User: The target is the CRISPR system Cms protein Csm2 from Methanococcaceae, and I have a 70-residue minibinder against it.
Target sequence: MNWKTHPNIKFKGGDNFMNDNKYKNQENKNQGNNQNQKENKAMDDYINKILNLNSENVGVLIKKADLLAKRIGDRKENNGKKYGISSSKLRDFYDYVVRIKESETGNWYLKLMLLKPKIVYHVNKEKNKDKREALRIFNSEMNKILAKIDKNNPKHFENFLIFFEAVVAYHKGYTKSK
Starting binder: HSEEVAALRRLIRIFLRSLADDADDDDDDGGDDDDDDDDDDDASSSARRRRWRLRILAKLMELLPQAMSS

Predicted structure:
Amino acid sequence: MNWKTHPNIKFKGGDNFMNDNKYKNQENKNQGNNQNQKENKAMDDYINKILNLNSENVGVLIKKADLLAKRIGDRKENNGKKYGISSSKLRDFYDYVVRIKESETGNWYLKLMLLKPKIVYHVNKEKNKDKREALRIFNSEMNKILAKIDKNNPKHFENFLIFFEAVVAYHKGYTKSK
Amino acid sequence: HSEEVAALRRLIRIFLRSLADDADDDDDDGGDDDDDDDDDDDASSSARRRRWRLRILAKLMELLPQAMSS
């Protein structure tokens, strides 16, 4: 009952989205695992490439959107299928963000940050374990990107929307396997 | 290499479809024979949404040739 005995020191980084990977969560701060540090740097680097989209880094946005869509879609396992986030639910999140872009420019950052609790609400409400796991992955990855959005840079918001639409698009391919 | 180009083309197609679906949102004010044709500030919001998607589509179309040549 006390697996909370983590090192109790180290989630200052808070970039953990996987528990079973060695020390991926260990924090890139000086914990000393070079591969873990390189993977954390690569994650931060890809978020900056997504938010600062240009002709040289568009492939990163597309690859990461496809990867996220696969992780939150329907998956096959030895014991059958694990259902992911439904297409309608993912579109509801996307539509929320699009409406922010269309309705007002003055408060887009505050309204965009409200996506965070909106996703958490659906994680906590979801009773299906496999769908809840997919929602947790979605929550973790979107929070990492949202944390890097600069409220003074509306291009970050546009590029986030491009990424999000790509996730929705690829996700349709992964939810049709049923 | 060609998978990245294919993914970008798929993304462009999806934006084209989103744009077509936004054009169908003309039904948002399609009840205008109700002659509230003046007071839809939401019609202005719908027009802004379409303009935003056209801008994104144009940006993606500019990126496609560069992705194909790299």
Everything here, structures and binding alike, is computed; nothing has been measured in a laboratory. The first variant is Leu63→Ile in the binder. What does Leu63 do, and how does the mutation fare?

Model: Leu63 sits in the binder's second helix and packs against the target's Leu53, Asn54, Ser55 and Val58. The variant is predicted to bind worse than the starting design, which remains the best design so far. The model finds no reliable pose for it, so there are no new contacts to read. Leucine and isoleucine are equally greasy, so the difference presumably lies in side-chain shape.

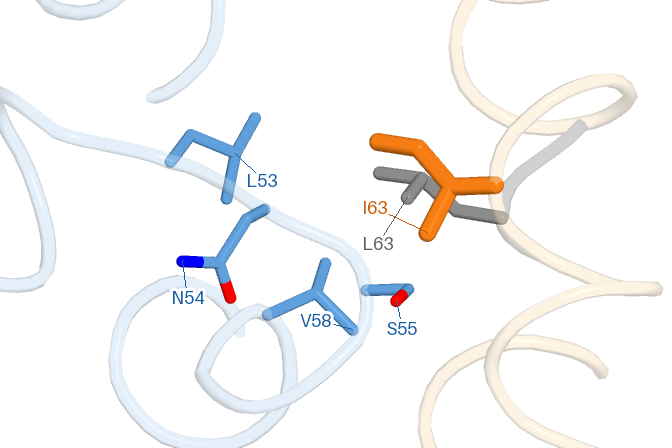
Leu63→Ile beside target residues Leu53, Asn54, Ser55 and Val58, with the old side chain in gray, the new one in orange and the target in blue. Throughout, dashed lines are the polar contacts of just the one model drawn; the discussion ignores those that don't recur across predictions.

User: Next is Gln66→Met, again on the starting design. What is Gln66 touching?

Model: Gln66 lies near the end of the second helix, resting against the target's Ser55. With methionine there, the design is expected to be a weaker binder, and the mutation is dropped. Again the model gives no pose worth trusting. One plausible reason is polarity: glutamine suits a serine neighbor better than methionine's oily chain does.

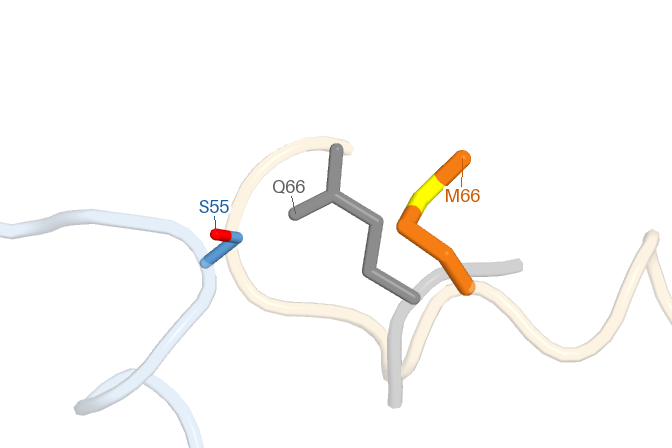
Gln66→Met near target residue Ser55, with the variant laid onto the earlier design's pose.

User: Now three mutations together: Glu4→Val/Ser18→Met/Ser45→Arg. Where are these residues?

Model: Glu4 and Ser18 are on the first helix, Ser45 at the start of the second. Glu4 only just reaches the target's Gly59, Ser18 hydrogen-bonds to Glu165, and Ser45 comes marginally near Glu102.

Predicted affinity rises, and this triple variant becomes the best design so far. Val4 now packs on Gly59, and Met18 gives up the hydrogen bond to lie against Ala169 and Lys172. Arg45 has only a marginal approach to Asp95. The whole binder also shifts on the target. Added apolar contact may be what helps, but the three mutations were tested together, so none can be credited alone.

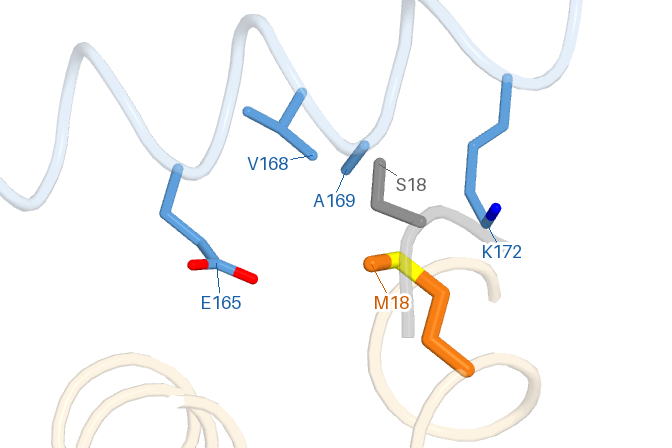
Ser18→Met near target residues Glu165, Val168, Ala169 and Lys172, with the old binder laid onto the new pose.

User: Try Leu63→Ile again, this time on the triple variant. What does Leu63 touch there?

Model: The same four target residues as before: Leu53, Asn54, Ser55 and Val58.

This time the variant is predicted to bind better, and isoleucine is carried forward. Ile63 keeps its packing on Leu53, Ser55 and Val58 but loses Asn54, while Arg45 settles against Asp95. The same swap was unfavorable on the starting design, so its effect depends on its surroundings. The shifted pose may leave a space that isoleucine's shape fills better.

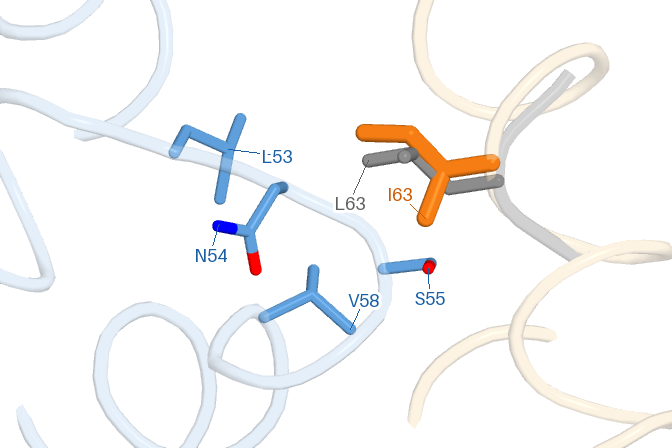
Leu63→Ile, on the triple variant, beside target residues Leu53, Asn54, Ser55 and Val58.

User: What about Arg53→Tyr, in the middle of the second helix?

Model: Arg53 packs on the target's Glu165 and forms a salt bridge with it. Replacing it makes the design a much weaker binder by prediction, so arginine stays. The tyrosine variant has no dependable pose. The likely reason is charge: tyrosine is neutral and cannot form a salt bridge with Glu165.

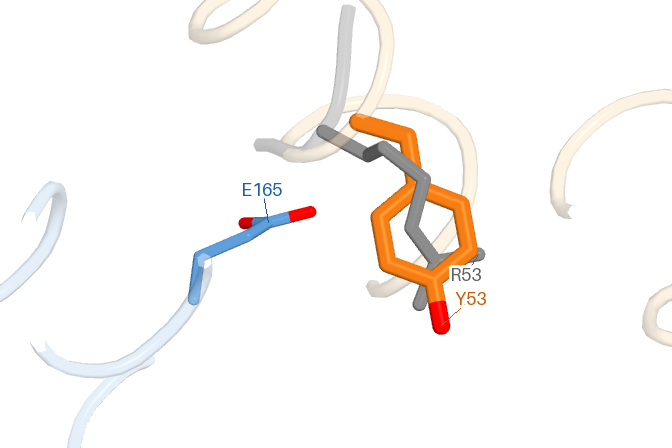
Arg53→Tyr near target residue Glu165.

User: Phe15→Leu, then. What is the phenylalanine doing?

Model: Phe15, on the first helix, lies against the target's Glu165, Ala166 and Ala169.

The leucine variant is predicted to bind better than the best design so far and takes its place. Yet Leu15 keeps only Glu165 and Ala169. Elsewhere, Trp52 comes away from Leu161, and Arg55 loses a salt bridge with Glu102. The contact list therefore doesn't explain the gain; perhaps the smaller side chain simply fits more comfortably.

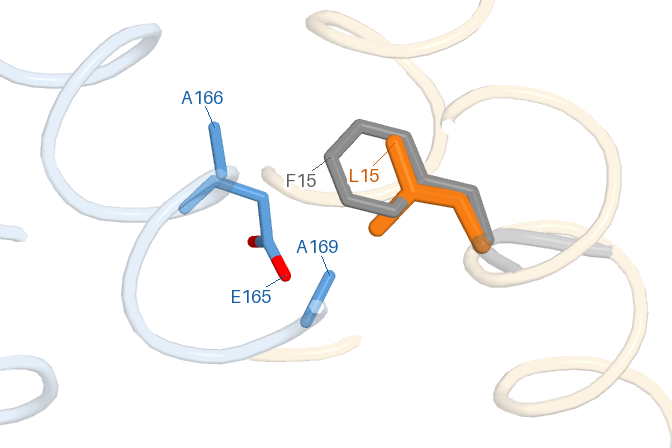
Phe15→Leu near target residues Glu165, Ala166 and Ala169.

User: On that design, consider Ile56→Arg. What surrounds Ile56?

Model: Ile56 is on the second helix, packed against the target's Ile162 and Glu165.

Predicted affinity falls sharply, and the mutation is rejected. This happens even though Arg56 appears well occupied: it hydrogen-bonds to Tyr94 and packs on Leu161, Ile162 and Glu165. Asp34 also gains a salt bridge with Lys125, and Trp52 a contact with Glu102. A likely cost is placing a charged side chain against the greasy Leu161 and Ile162, which the extra contacts don't repay.

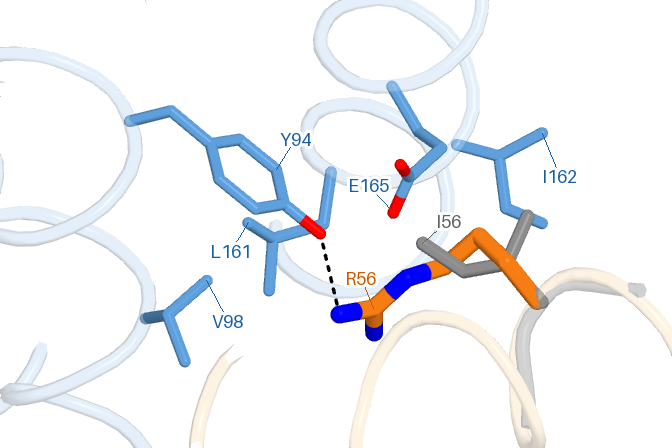
Ile56→Arg near target residues Tyr94, Val98, Leu161, Ile162 and Glu165.

User: And Ile56→Thr at the same position, starting from the same packing on Ile162 and Glu165?

Model: Predicted affinity is essentially unchanged, so isoleucine is kept. Thr56 still packs on both Ile162 and Glu165. Around it, Asp33 picks up a salt bridge with Lys89, Trp52 meets Glu102, and Gln66 meets Ser55. Threonine is smaller and more polar than isoleucine but carries no charge, which may be why the site accepts it and not arginine.

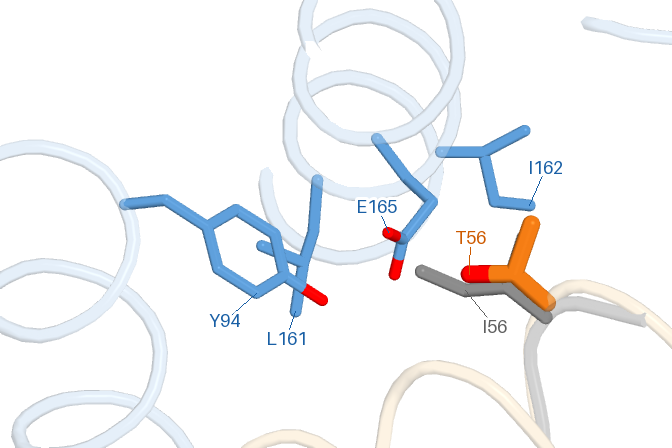
Ile56→Thr near target residues Tyr94, Leu161, Ile162 and Glu165.

User: Ser70→Gln changes the very last residue. Does Ser70 touch anything?

Model: Nothing steadily; it sits in the loose tail after the second helix. The variant is expected to bind about as well as the best design so far, which stays in place. Gln70 does find partners: its side chain hydrogen-bonds to Ser55, both to the side chain and to the backbone, and packs on Glu56. Gln66 also touches Ser55. Those contacts bring no predicted gain, possibly because holding a flexible chain end in place offsets them.

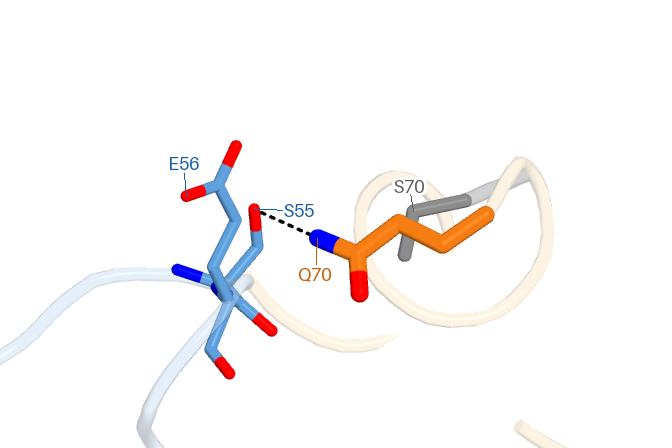
Ser70→Gln near target residues Ser55 and Glu56.

User: Leu11→Glu, on the first helix?

Model: Leu11 packs on the target's Ala166 and Tyr170. With glutamate in its place, the design is predicted to bind far worse, and leucine is retained. No trustworthy pose emerges for the variant. The probable problem is a negative charge where an apolar side chain had been lying against alanine and an aromatic ring.

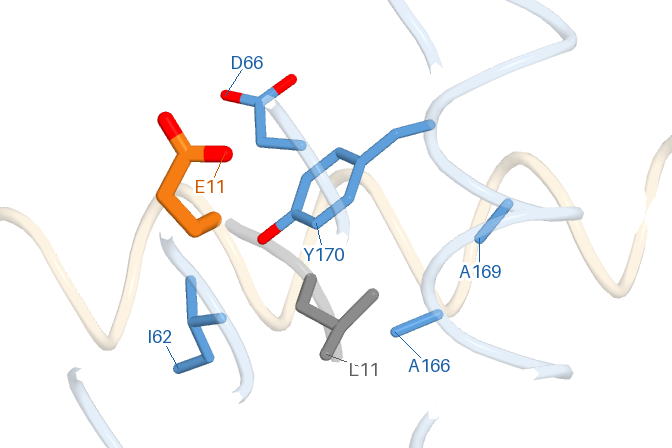
Leu11→Glu near target residues Ile62, Asp66, Ala166, Ala169 and Tyr170, with the variant laid onto the earlier design's pose.

User: Asp24→Glu, in the long acidic loop between the helices?

Model: Asp24 comes only marginally near the target's Lys178. The mutation leaves predicted affinity about where it was and isn't carried forward. Glu24 has no lasting contact of its own. Other contacts appear elsewhere: Asp36 with Lys118 as a salt bridge, Trp52 with Leu161, and Gln66 with Ser55. Since the charge is the same and the old contact was so slight, a neutral result is unsurprising.

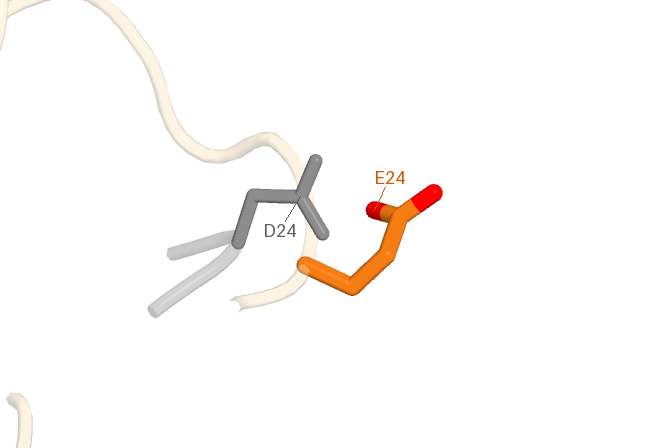
Asp24→Glu in the binder's loop, with no target residue close enough to be drawn.

User: Another triple: Ala7→Ser/Leu16→Lys/Asp28→Arg. What do the original residues do?

Model: Ala7, on the first helix, packs on the target's Ile62. Leu16, on the same helix, has no steady contact with the target. Asp28, in the loop, hydrogen-bonds to Ser88.

Taken together, the mutations neither raise nor lower predicted affinity noticeably, and the best design so far is unchanged. Ser7 stays on Ile62, Lys16 still touches nothing, and Arg28 exchanges the Ser88 hydrogen bond for a salt bridge with Asp92. Trp52 gains Leu161, while Arg49 loses its packing on Asp95. Gains and losses may cancel, but the individual effects can't be separated.

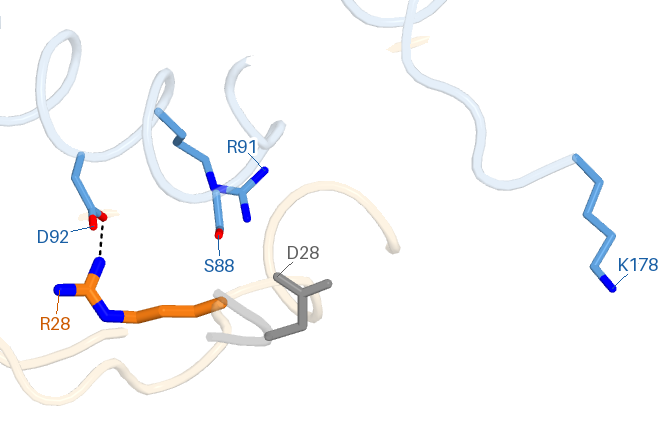
Asp28→Arg near target residues Ser88, Arg91, Asp92 and Lys178.

User: Arg10→Ile, back on the first helix. What does Arg10 hold?

Model: Arg10 forms a salt bridge with the target's Asp66 and packs on Tyr170. The variant is expected to be a much weaker binder, so Arg10 remains. Ile10 makes no steady contact with the target, and a new salt bridge between Asp32 and Lys89 doesn't make up for that. Isoleucine has no charge to pair with Asp66, which is the simplest explanation.

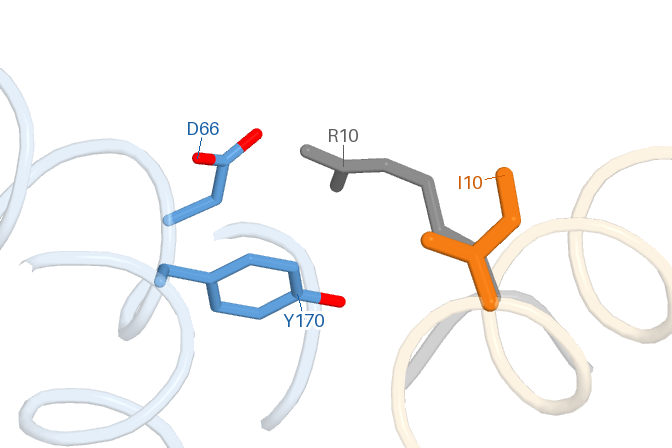
Arg10→Ile near target residues Asp66 and Tyr170.

User: Leu15→Asn revisits the position that used to be phenylalanine. What does Leu15 touch now?

Model: It packs on the target's Glu165 and Ala169. Asparagine there is predicted to bind worse, and leucine stays. Asn15 still lies against Glu165 but no longer reaches Ala169. Asp34 gains a salt bridge with Lys125 and Trp52 a contact with Leu161, without rescuing the design. A polar side chain is probably a poor substitute for leucine beside an alanine.

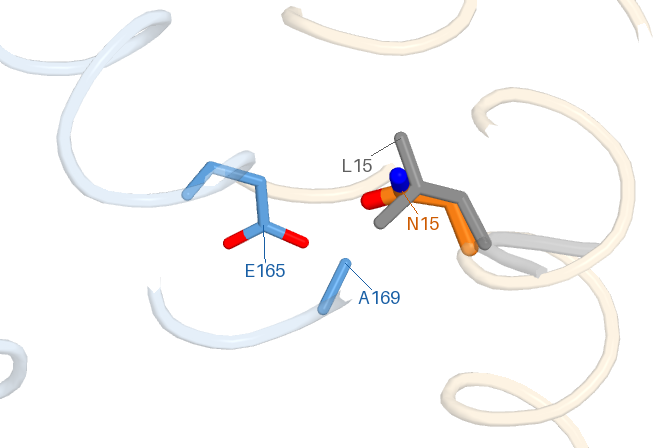
Leu15→Asn near target residues Glu165 and Ala169.

User: Ser44→Glu, at the start of the second helix?

Model: Ser44 has no steady contact with the target. Its replacement makes no real difference to predicted affinity, and the design is left as it was. Glu44 doesn't reach the target either, so there is little reason to expect a direct effect.

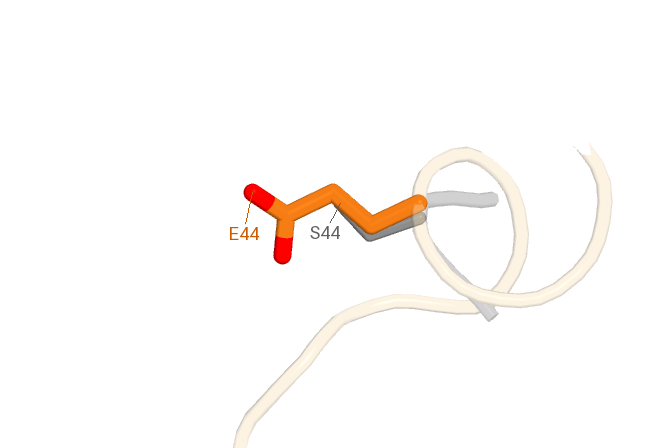
Ser44→Glu at the start of the binder's second helix, with no target residue close enough to be drawn.

User: Ile63→Ala, at the position that was changed from leucine. What would be at stake?

Model: Ile63's packing on the target's Leu53, Ser55 and Val58.

The alanine variant is predicted to bind far worse, and isoleucine is kept. Ala63 has no steady contact with the target, and Leu8, on the other helix, loses Val58 too. A backbone hydrogen bond from Ala7 to Tyr170 and packing of Trp52 on Leu161 are gained, but don't compensate. Alanine is probably just too small to fill this place.

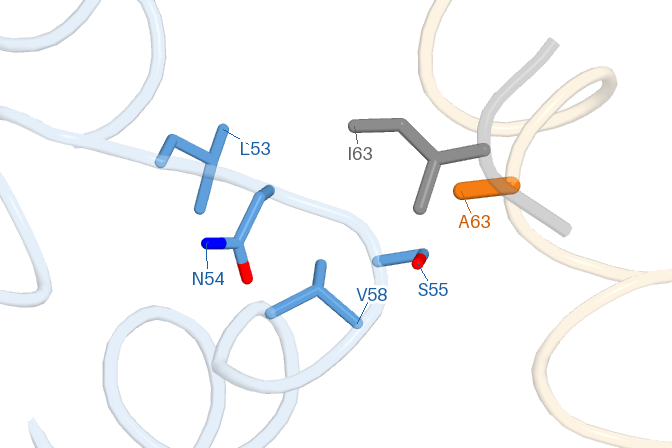
Ile63→Ala near target residues Leu53, Asn54, Ser55 and Val58.

User: Lys59→Arg keeps the positive charge. What is around Lys59?

Model: Lys59, on the second helix, packs on the target's Ile162 but sits close to Lys155, which is also positive. The variant comes out level with the best design so far in predicted binding, and isn't adopted. Arg59 keeps the packing on Ile162. Asp36 gains a salt bridge with Lys118 and Trp52 touches Leu161, while Arg10 loses its packing on Tyr170. Two long, positively charged side chains may simply be interchangeable here.

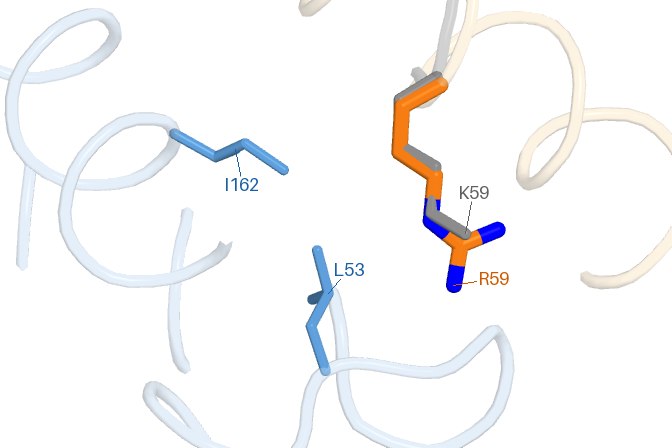
Lys59→Arg near target residues Leu53 and Ile162.

User: Last in this message, Arg48→Gln/Ile56→Thr/Gln66→Glu, all on the second helix. What do the three residues touch beforehand?

Model: Arg48 packs on the target's Val98, Arg99 and Glu102, forming a salt bridge with Glu102 while sitting uncomfortably near the like-charged Arg99. Ile56 packs on Ile162 and Glu165. Gln66 just grazes Ser55.

Predicted affinity holds steady, and the mutations aren't carried forward. Gln48 keeps only Glu102, without the salt bridge. Thr56 retains both of its partners, and Glu66 hydrogen-bonds to and packs on Ser55. Arg45 gains a salt bridge with Asp92 and Trp52 a contact with Leu161, while Asp40 loses its salt bridge with Arg99. Losing one salt bridge may be balanced by relief from Arg99 and by the new contacts, though the combination hides each share.

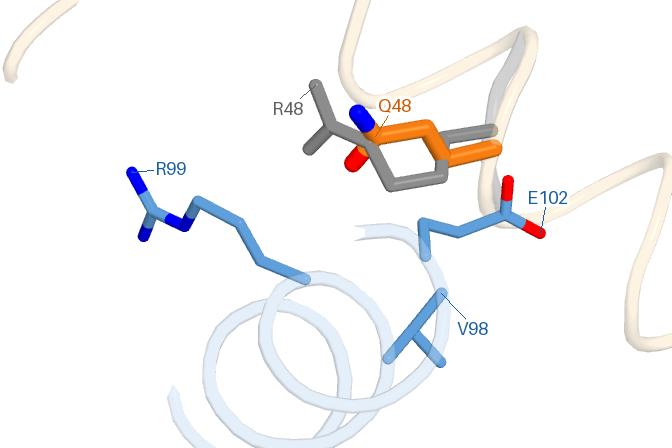
Arg48→Gln near target residues Val98, Arg99 and Glu102.

User: Which design finishes as the best, and what is its sequence?

Model: The one reached with Phe15→Leu. Relative to the starting binder it carries Glu4→Val, Phe15→Leu, Ser18→Met, Ser45→Arg and Leu63→Ile, and it is predicted to bind much better.
Final binder: HSEVVAALRRLIRILLRMLADDADDDDDDGGDDDDDDDDDDDASRSARRRRWRLRILAKLMEILPQAMSS

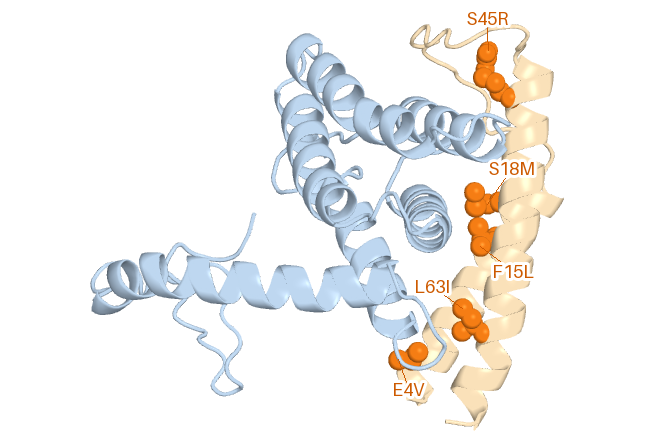
The whole final complex, with the target in pale blue, the binder in pale orange and the side chains that differ from the start as orange spheres.

User: So what does this target want from a binder?

Model: The predictions favor two helices that combine apolar packing with a few well-placed positive charges.

On the first helix, Leu8 packs on the target's Val58 and Ile62, Leu11 on Ala166 and Tyr170, and Ile14 on Ala169 and Tyr170. Position 11 should stay apolar; glutamate is strongly disfavored. Position 15 favors leucine over both phenylalanine and asparagine, so neither more bulk nor more polarity helps there. Val4 and Met18 extend the apolar surface, but they arrived together with Arg45, so their separate worth is unknown.

On the second helix, position 63 needs a branched, greasy side chain large enough to reach Leu53, Ser55 and Val58. Isoleucine is favored in the improved design, though not in the original one, and alanine is far too small. Position 56, against Ile162, accepts isoleucine or threonine but not arginine.

Two positive charges matter most in these trials: Arg10 opposite Asp66, and Arg53 opposite Glu165. Swapping either for the uncharged residue tested costs a great deal of predicted affinity. Not every charge is so critical. Position 59 takes lysine or arginine, and Arg48 could become glutamine within a neutral combination, where other changes may have masked a loss.

The acidic loop sits near the target's Arg91 and Arg99, a sensible match of charges, but the changes tried at 24 and, within a combination, at 28 made little difference. Position 66 rests by Ser55 and seems to prefer a polar side chain: methionine did worse on the starting design, and glutamate was tolerated among other mutations.

What to avoid, then, is charge pressed into the greasy patches, side chains too small to fill them, and the loss of Arg10 or Arg53. It is also wise not to count contacts as success: Gln70 and Arg56 both gained hydrogen bonds, yet neither variant was predicted to improve.